# A nanobody against ribosomal protein mL49

The surface covered by this binder comprised two helical stretches and their neighbouring loops, where aliphatic and aromatic side chains lay among lysines and aspartates. It belonged to the large ribosomal subunit protein mL49 from Gigasporaceae, and the binder was a nanobody of 118 residues.

Target sequence: MQKGSRLTTLASPVIKYVQYPYYINRTSNKSLPVYIDLKNGRTRILTILRRIEGDIQALRDDIKKDLFPKDHSTHSKVTINHTNNNVVIKGDYCFVLKKWLMDKGF

Starting nanobody: QVQLQESGGGLVQPGGSLRLSCAASGSIDDNYIVGWYRQVPGKERELVATIYGNGGADFADSARGRFTISRGNAKNTVYLQMNNLKPEDTAVYYCWSKSIGDYGEETWGQGTQVTVSS

Predicted starting complex, target first:
Amino acid sequence: MQKGSRLTTLASPVIKYVQYPYYINRTSNKSLPVYIDLKNGRTRILTILRRIEGDIQALRDDIKKDLFPKDHSTHSKVTINHTNNNVVIKGDYCFVLKKWLMDKGF
Amino acid sequence: QVQLQESGGGLVQPGGSLRLSCAASGSIDDNYIVGWYRQVPGKERELVATIYGNGGADFADSARGRFTISRGNAKNTVYLQMNNLKPEDTAVYYCWSKSIGDYGEETWGQGTQVTVSS
């Protein structure tokens, strides 16, 4: 079966799985576009997800639902930077987010 | 399916320490988010601490600076070290886990009582 992505590099892509309303494009090196950014003199860590297409609100909501405890109000850590269309997570979640994206097939 | 069992609860004086253990029936490796909740009778469960696959941790404000969370060597145990305990920390503490992925299955332990009293 395919990698769980909505599309392949084949000449006639056929979508055979549940489509997410969003897509994350890997870099030219086939790496997931997840990065760590340090703020406030390196005392604040941000995880940045880039190269997002489609419904970024749905992506933010799925990340909140799947990666964080759902019953804790202090975990409103996942935001959208609408200037650059990136998802921003307060803290170092690069490892967890990459595993989650791979599980979804991106 | 993973089953969780807590241990290490008990009675302790204010200012004391306890170490809670959460043992899983199977591997809770880096594909799992693991955490501790607590519940006072008549109130909703409150998240206390979370540990991620890379060892990163989050804490509720009430726990930050006093509690630490860690994984055991065998990747089927998680510990909550609770220091400088206060009467307000009295509660039933539950271990909780969630797999990372499409399904995201959640599992809860049975709970262990922590009582902080003179």

All structures and outcomes here were computed, and none was measured in an assay. Each design was made from, and compared with, the best one so far, called the working design. Residues were numbered sequentially along each chain, not by an antibody scheme.

## CDR1 and CDR3 against the helices

The first design changed Asp30 to Tyr and Ile33 to Thr in the binder's CDR1. Asp30 had rested against target Phe95 and formed a salt bridge with target Lys99, while Ile33 had touched target Leu67. The variant seemed, by prediction, to bind less strongly than the start, which remained the working design. It could not be placed reliably on the target. Losing a charge pair or shrinking a hydrophobic side chain could each have been responsible.

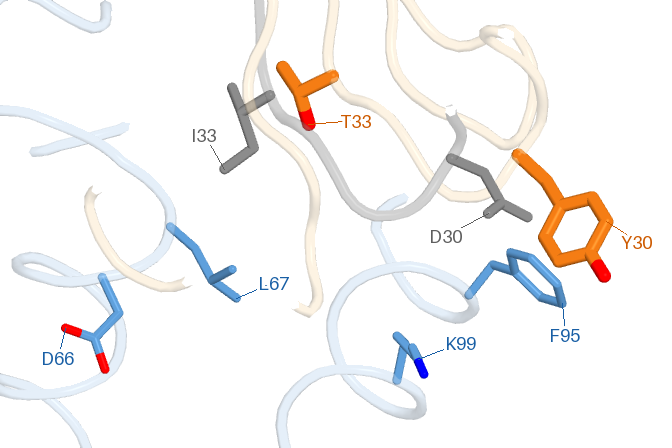
Binder Asp30 to Tyr and Ile33 to Thr, with old side chains in gray, new ones in orange, and target Asp66, Leu67, Phe95 and Lys99 in blue. Here and below, any dashes link polar atoms that lie close in one sampled model; the discussion ignores those that don't recur across predictions.

In CDR3, Gly101 to Ser was paired with Asp102 to Gly. Gly101 had grazed target Asp66, Trp100 and Asp103. Asp102 had made a hydrogen bond to target Tyr20, a salt bridge to target Lys104 and a backbone hydrogen bond to target Asp103, whose like charge lay close by. The pair appeared to improve predicted binding and entered the working design. Both new residues only brushed target Asp103, and binder Ile100 exchanged target Trp100 for Leu67. Relief of repulsion between the aspartates may have outweighed the lost bonds, though neither mutation was tested alone.

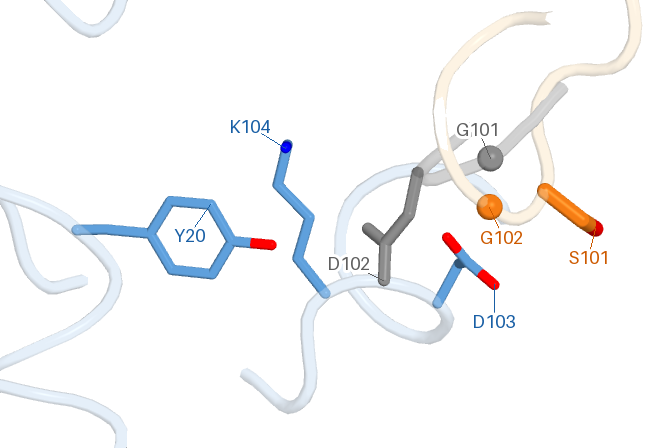
Binder Asp102 to Gly and Gly101 to Ser, with target Tyr20, Asp103 and Lys104.

Binder Asn31 to Ser shortened a side chain that had hydrogen-bonded to target Lys99. The predicted outcome was essentially no change in affinity, and the working design kept Asn31. The serine scarcely reached Lys99, suggesting that the bond had been worth little in this setting, as is common for polar groups that water can also satisfy.

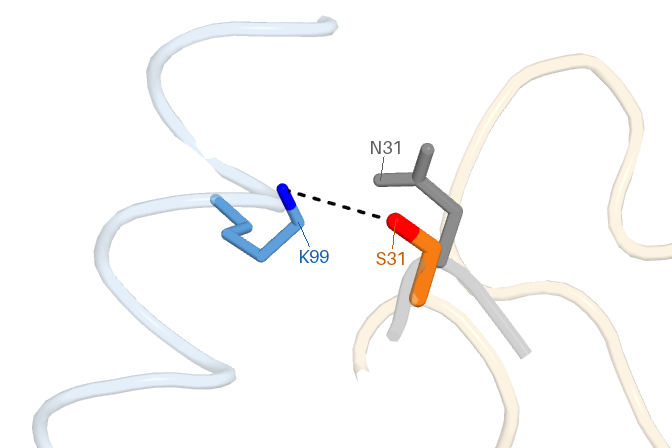
Binder Asn31 to Ser beside target Lys99.

The next design combined Asp30 to Glu with Ile100 to Lys. Binder Asp30 had engaged target Phe95 and Lys99, and Ile100 had nestled against target Leu67, Val96 and Lys99. With these mutations introduced, binding was predicted to weaken greatly, and they were dropped. No dependable arrangement of the complex emerged. Since glutamate preserved the charge at position 30, the likelier cause was a lysine brought among hydrophobic groups and near another lysine, although the pairing left this unproven.

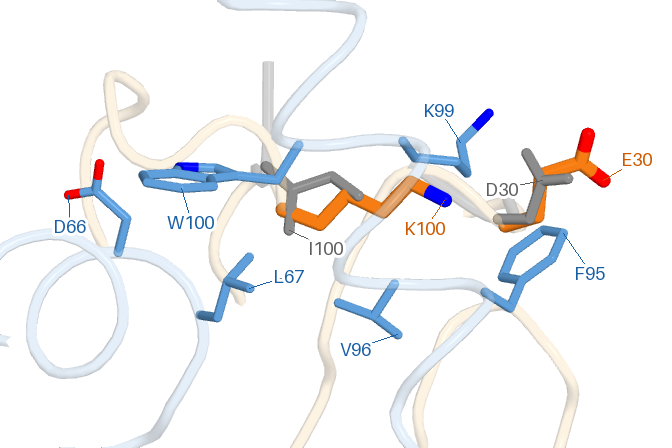
Binder Ile100 to Lys and Asp30 to Glu, laid onto the earlier design's pose, with target Leu67, Phe95, Val96 and Lys99.

## CDR2 and the contacts between the helices

Asn54 to Gly in CDR2 came with Ser99 to Arg in CDR3. Asn54 had leaned on target Phe95, whereas Ser99 had lacked a steady partner. Together they yielded a tighter predicted binder, which became the working design. Gly54 made only glancing contact with target Phe95, as did Arg99 with target Asp66. Binder Asp30 lost its salt bridge to target Lys99, and binder Ile100 left target Leu67. These contacts did not explain the gain.

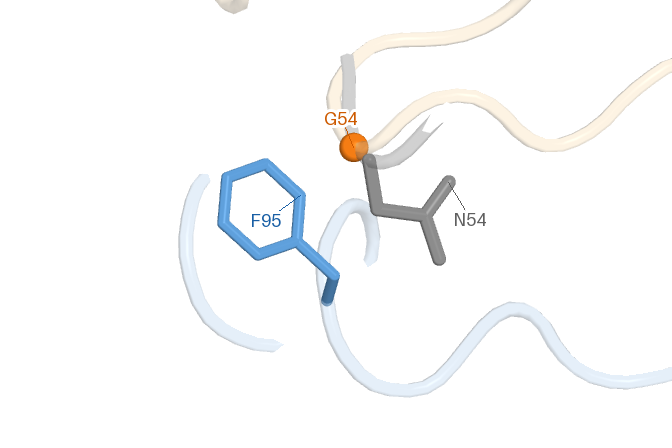
Binder Asn54 to Gly beside target Phe95.

Two leucines were then placed in the binder, Ile33 to Leu and Tyr52 to Leu. Ile33 had touched target Leu67, and Tyr52 had lain against target Phe68, Pro69 and Tyr93. The combination was expected to lower affinity sharply and was set aside. Its position on the target was uncertain. Both replacements were hydrophobic, so shape probably mattered, whether the flat ring of tyrosine, the branching of isoleucine or both.

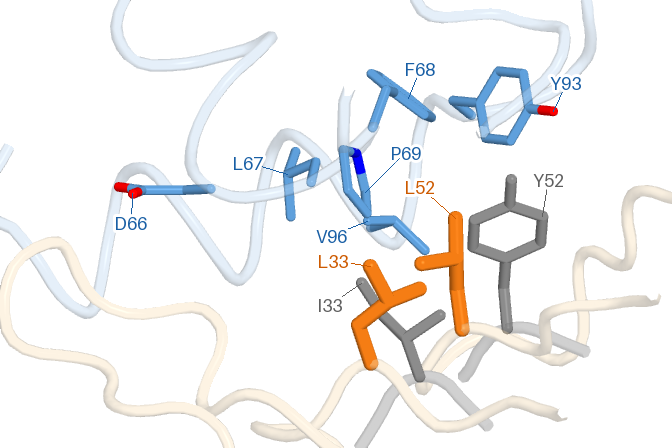
Binder Tyr52 to Leu and Ile33 to Leu, with target Leu67, Phe68, Pro69 and Tyr93.

Lys98 to Glu reversed a charge in CDR3. The lysine had hydrogen-bonded to the backbone of target Lys65 and Phe68 and lain alongside target Asp66. This variant seemed to bind far less strongly than the working design in the computation, and Lys98 stayed. No trustworthy geometry was obtained, but a glutamate side chain cannot donate hydrogen bonds to backbone carbonyls and would probably have repelled Asp66.

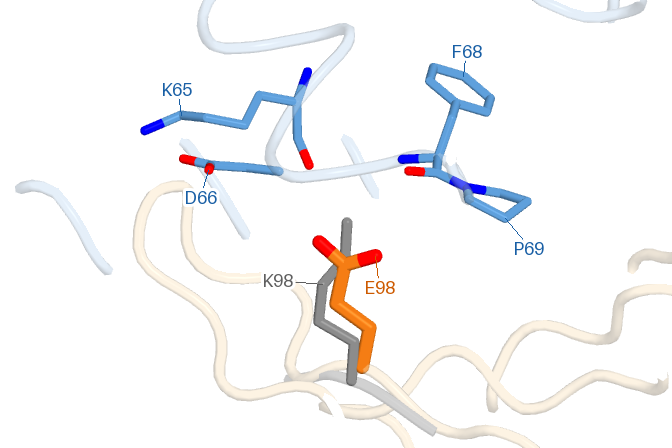
Binder Lys98 to Glu, laid onto the earlier design's pose, with target Lys65, Asp66, Phe68 and Pro69.

Binder Asn31 to Ser was tried again, now that the asparagine both hydrogen-bonded to target Lys99 and pressed against it. The mutation appeared to improve modelled binding and was carried forward. Ser31 only skimmed target Lys99 and Asp103, so no new bond accounted for the result. As the same change had earlier been neutral, its value apparently depended on the intervening mutations at binder positions 54 and 99.

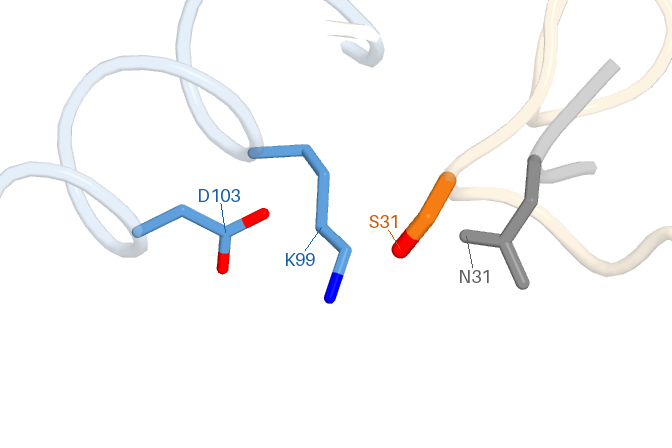
Binder Asn31 to Ser, with target Lys99 and Asp103.

## CDR2 along the target's loops

Gly56 to Ile added a side chain where the binder had made no lasting contact. It yielded a tighter binder in the prediction and joined the working design. Ile56 settled against target Asp92 and Tyr93, plausibly burying more surface. Elsewhere, binder Asp30 met target Lys99, Ser31 hydrogen-bonded to target Asp103, and framework Leu47 moved from target Pro69 to His72. Binder Thr50 also left Pro69, and Asp58 lost its salt bridge to target Lys77, so the gain may have reflected a broader resettling.

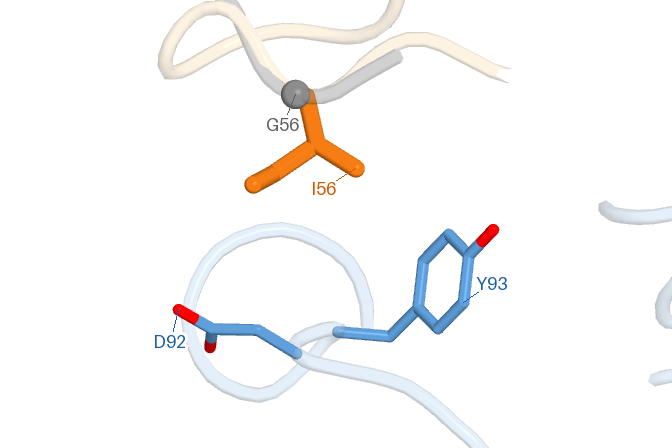
Binder Gly56 to Ile, with target Asp92 and Tyr93.

Binder Thr50 to Ala trimmed a residue that had both touched target His72 and hydrogen-bonded to it. A large loss of affinity was predicted, and Thr50 was retained. Ala50 made only faint contact with target Pro69. Binder Leu47 returned to Pro69 and Asp58 to target Lys77 and Tyr93, while Ser31 and Tyr52 lost their hydrogen bonds to target Asp103 and the Leu67 backbone, respectively. The threonine's hold on His72 probably supported the wider arrangement.

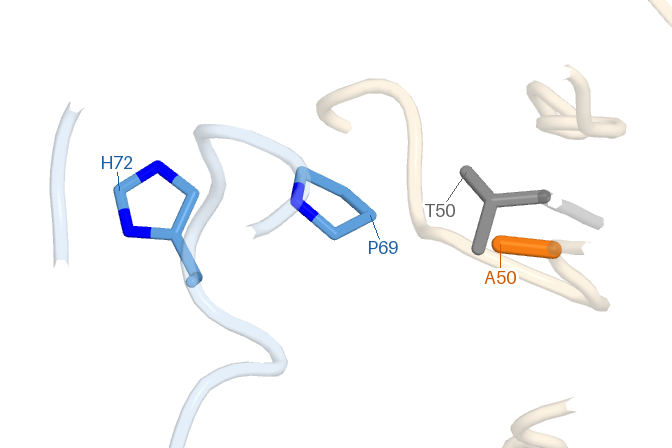
Binder Thr50 to Ala, with target Pro69 and His72.

## The helical face and the histidine loop

Another design joined Asp30 to Tyr with Ile100 to Trp. Binder Asp30 had contacted target Phe95 and Lys99. Binder Ile100 had touched target Leu67, Lys99 and Trp100, with a backbone hydrogen bond to the last. Once both mutations were introduced, computed binding weakened greatly, and neither was kept. Tyr30 met target Lys99 and Asp103, the new tryptophan spread over target Asp66, Leu67, Val96, Lys99 and Trp100, and both hydrogen-bonded to Asp103. However, binder Ser31 lost its bond to Asp103, and Lys98 its bond to the Asp66 backbone. The bulky rings may have displaced better interactions than they supplied.

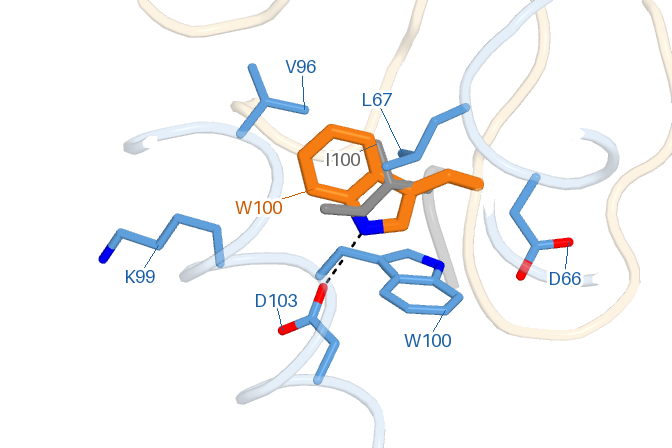
Binder Ile100 to Trp among target Asp66, Leu67, Val96, Lys99, Trp100 and Asp103.

Binder Asp58 to Gln replaced a residue that had rested on target His72 and hydrogen-bonded to the side chain and backbone of target Ser73. It was expected to lower affinity severely and was not adopted. The variant had no well-defined placement. A short carboxylate can accept bonds from a hydroxyl and a backbone amide together, a fit that the longer, neutral glutamine perhaps could not reproduce.

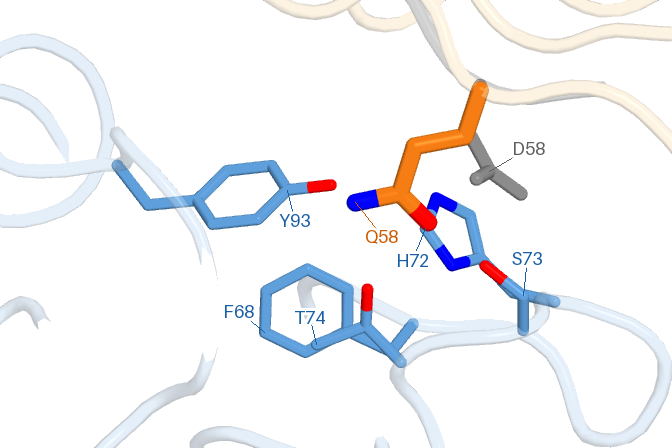
Binder Asp58 to Gln, laid onto the earlier design's pose, with target His72, Ser73, Thr74 and Tyr93.

Ser31 to Tyr was combined with Ile56 to Gly. Binder Ser31 had bonded to target Asp103, and Ile56 had covered target Asp92 and Tyr93. As modelled, the variant seemed to bind less strongly than the working design, which stood unchanged. Tyr31 lay against target Lys99 and Asp103, but Gly56 had no stable partner. Binder Leu47 and Thr50 slipped from target His72 back to Pro69, and Asp58 regained target Lys77. This reversal of the shifts seen with Ile56 implicated its removal, without clearing the tyrosine.

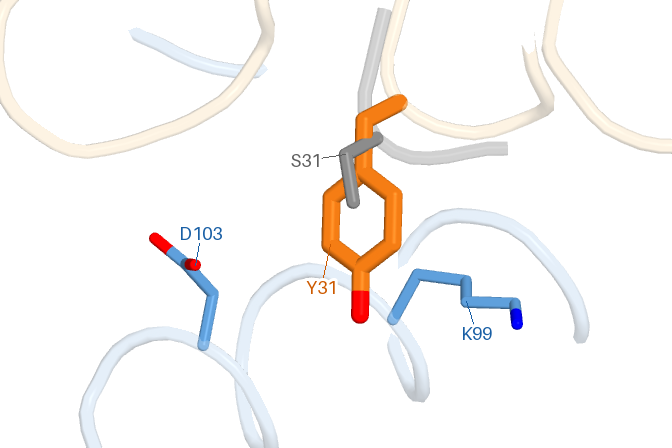
Binder Ser31 to Tyr, with target Lys99 and Asp103.

Thr50 to Glu was then made alongside Tyr103 to Val. Binder Thr50 had held target His72, while binder Tyr103 had made no consistent contact. The pair appeared to impair predicted binding greatly and was discarded. The new contacts could not be established. Glutamate may have been too long or too charged for the threonine's place, although an effect of Val103 on the shape of CDR3 remained possible.

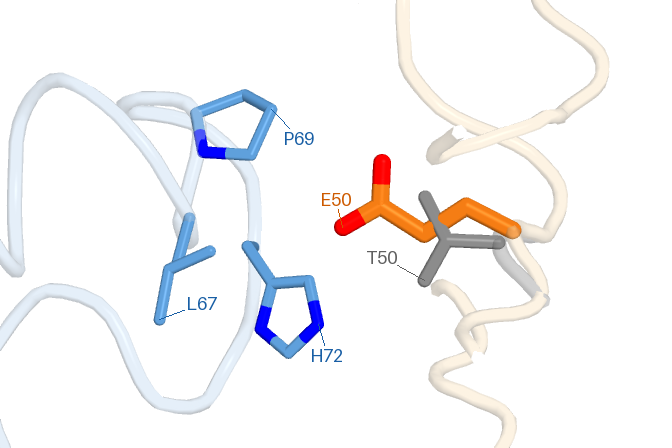
Binder Thr50 to Glu, laid onto the earlier design's pose, with target Leu67, Pro69 and His72.

## Around target Leu67 and Pro69

Trp96 to Asp exchanged a CDR3 ring that had lain against target Pro69 for a small acid. The predicted outcome was a large loss of affinity, so Trp96 remained. Asp96 found no steady partner. Binder Ile56 and Ile100 reached target Val96, and binder Arg99 paired with target Asp103, but Asp30, Ser31 and Thr50 each lost an interaction. Aromatic faces suit proline rings, and the new contacts apparently could not replace that nonpolar cover.

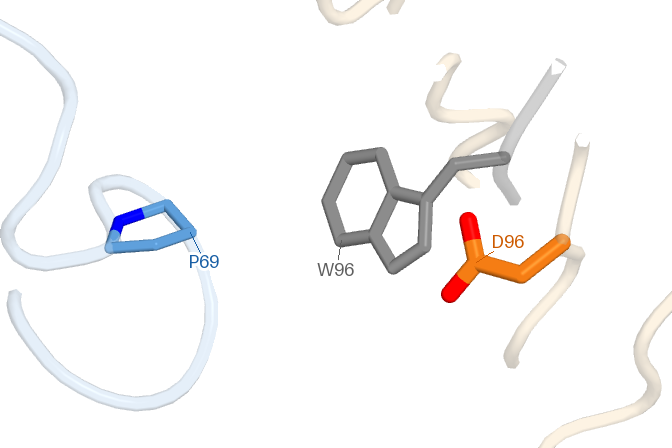
Binder Trp96 to Asp beside target Pro69.

In CDR1, Asp30 to Lys accompanied Ile33 to Trp. Asp30 had touched target Phe95 and Lys99, and Ile33 target Leu67. With both introduced, binding was predicted to weaken greatly, and the working design was kept. The complex could not be modelled with confidence. Repulsion from target Lys99 and crowding at Leu67 were both plausible causes.

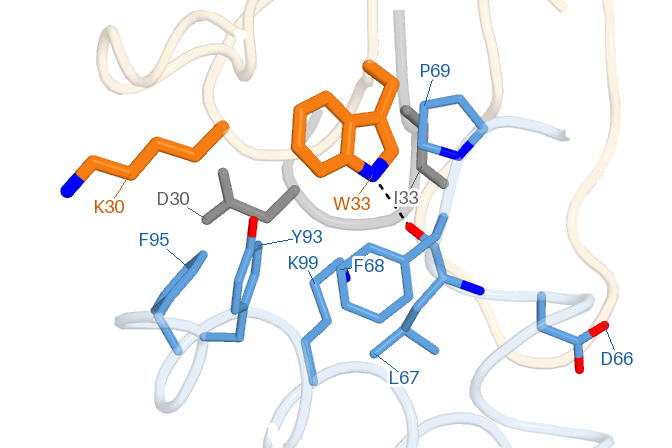
Binder Ile33 to Trp and Asp30 to Lys, with target residues including Leu67, Tyr93, Phe95 and Lys99.

## The interface as a whole

The best design was the one completed by Gly56 to Ile. It also carried Asn31 to Ser, Asn54 to Gly, Ser99 to Arg, Gly101 to Ser and Asp102 to Gly. Its predicted binding was far better than that of the start, and its interface was modelled with confidence.

Final nanobody: QVQLQESGGGLVQPGGSLRLSCAASGSIDDSYIVGWYRQVPGKERELVATIYGGGIADFADSARGRFTISRGNAKNTVYLQMNNLKPEDTAVYYCWSKRISGYGEETWGQGTQVTVSS

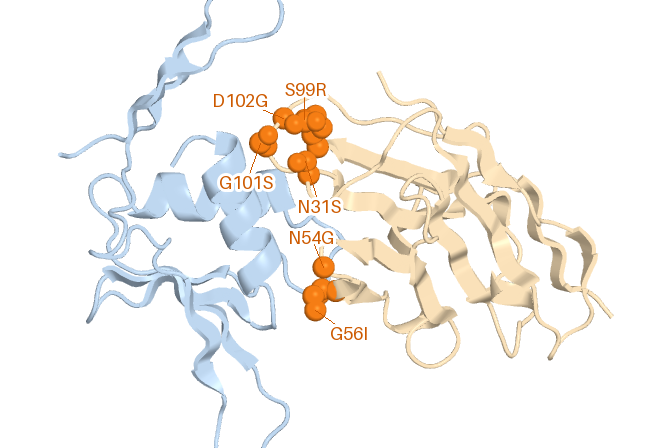
The whole final complex, with the target in pale blue, the binder in pale orange and the side chains that differ from the start as orange spheres.

The predictions favored closely fitted nonpolar and aromatic side chains on the binder: Ile33 on target Leu67, Trp96 on target Pro69, Ile56 over target Asp92 and Tyr93, Tyr52 among target Phe68, His72, Tyr93 and Val96, and Ile100 against target Leu67, Lys99 and Trp100. They also favored specific polar partners, with Thr50 bonding to target His72, Asp58 to target Ser73, and Lys98 to the backbone of target Asp66. Single mutations supported the choices at binder positions 50, 56, 58, 96 and 98, whereas the case for Asp30, Ile33, Tyr52 and Ile100 rested on pairs.

Near target Asp103, the favored binder residues were small and neutral, namely Ser31, Ser101 and Gly102, although Ser31 helped in only one of two backgrounds and the others arrived together. The predictions disfavored acids at binder positions 96 and 98, alanine at 50 and glutamine at 58, along with designs that put lysine or tryptophan at 100 or added bulky rings to CDR1, even where those rings made new contacts.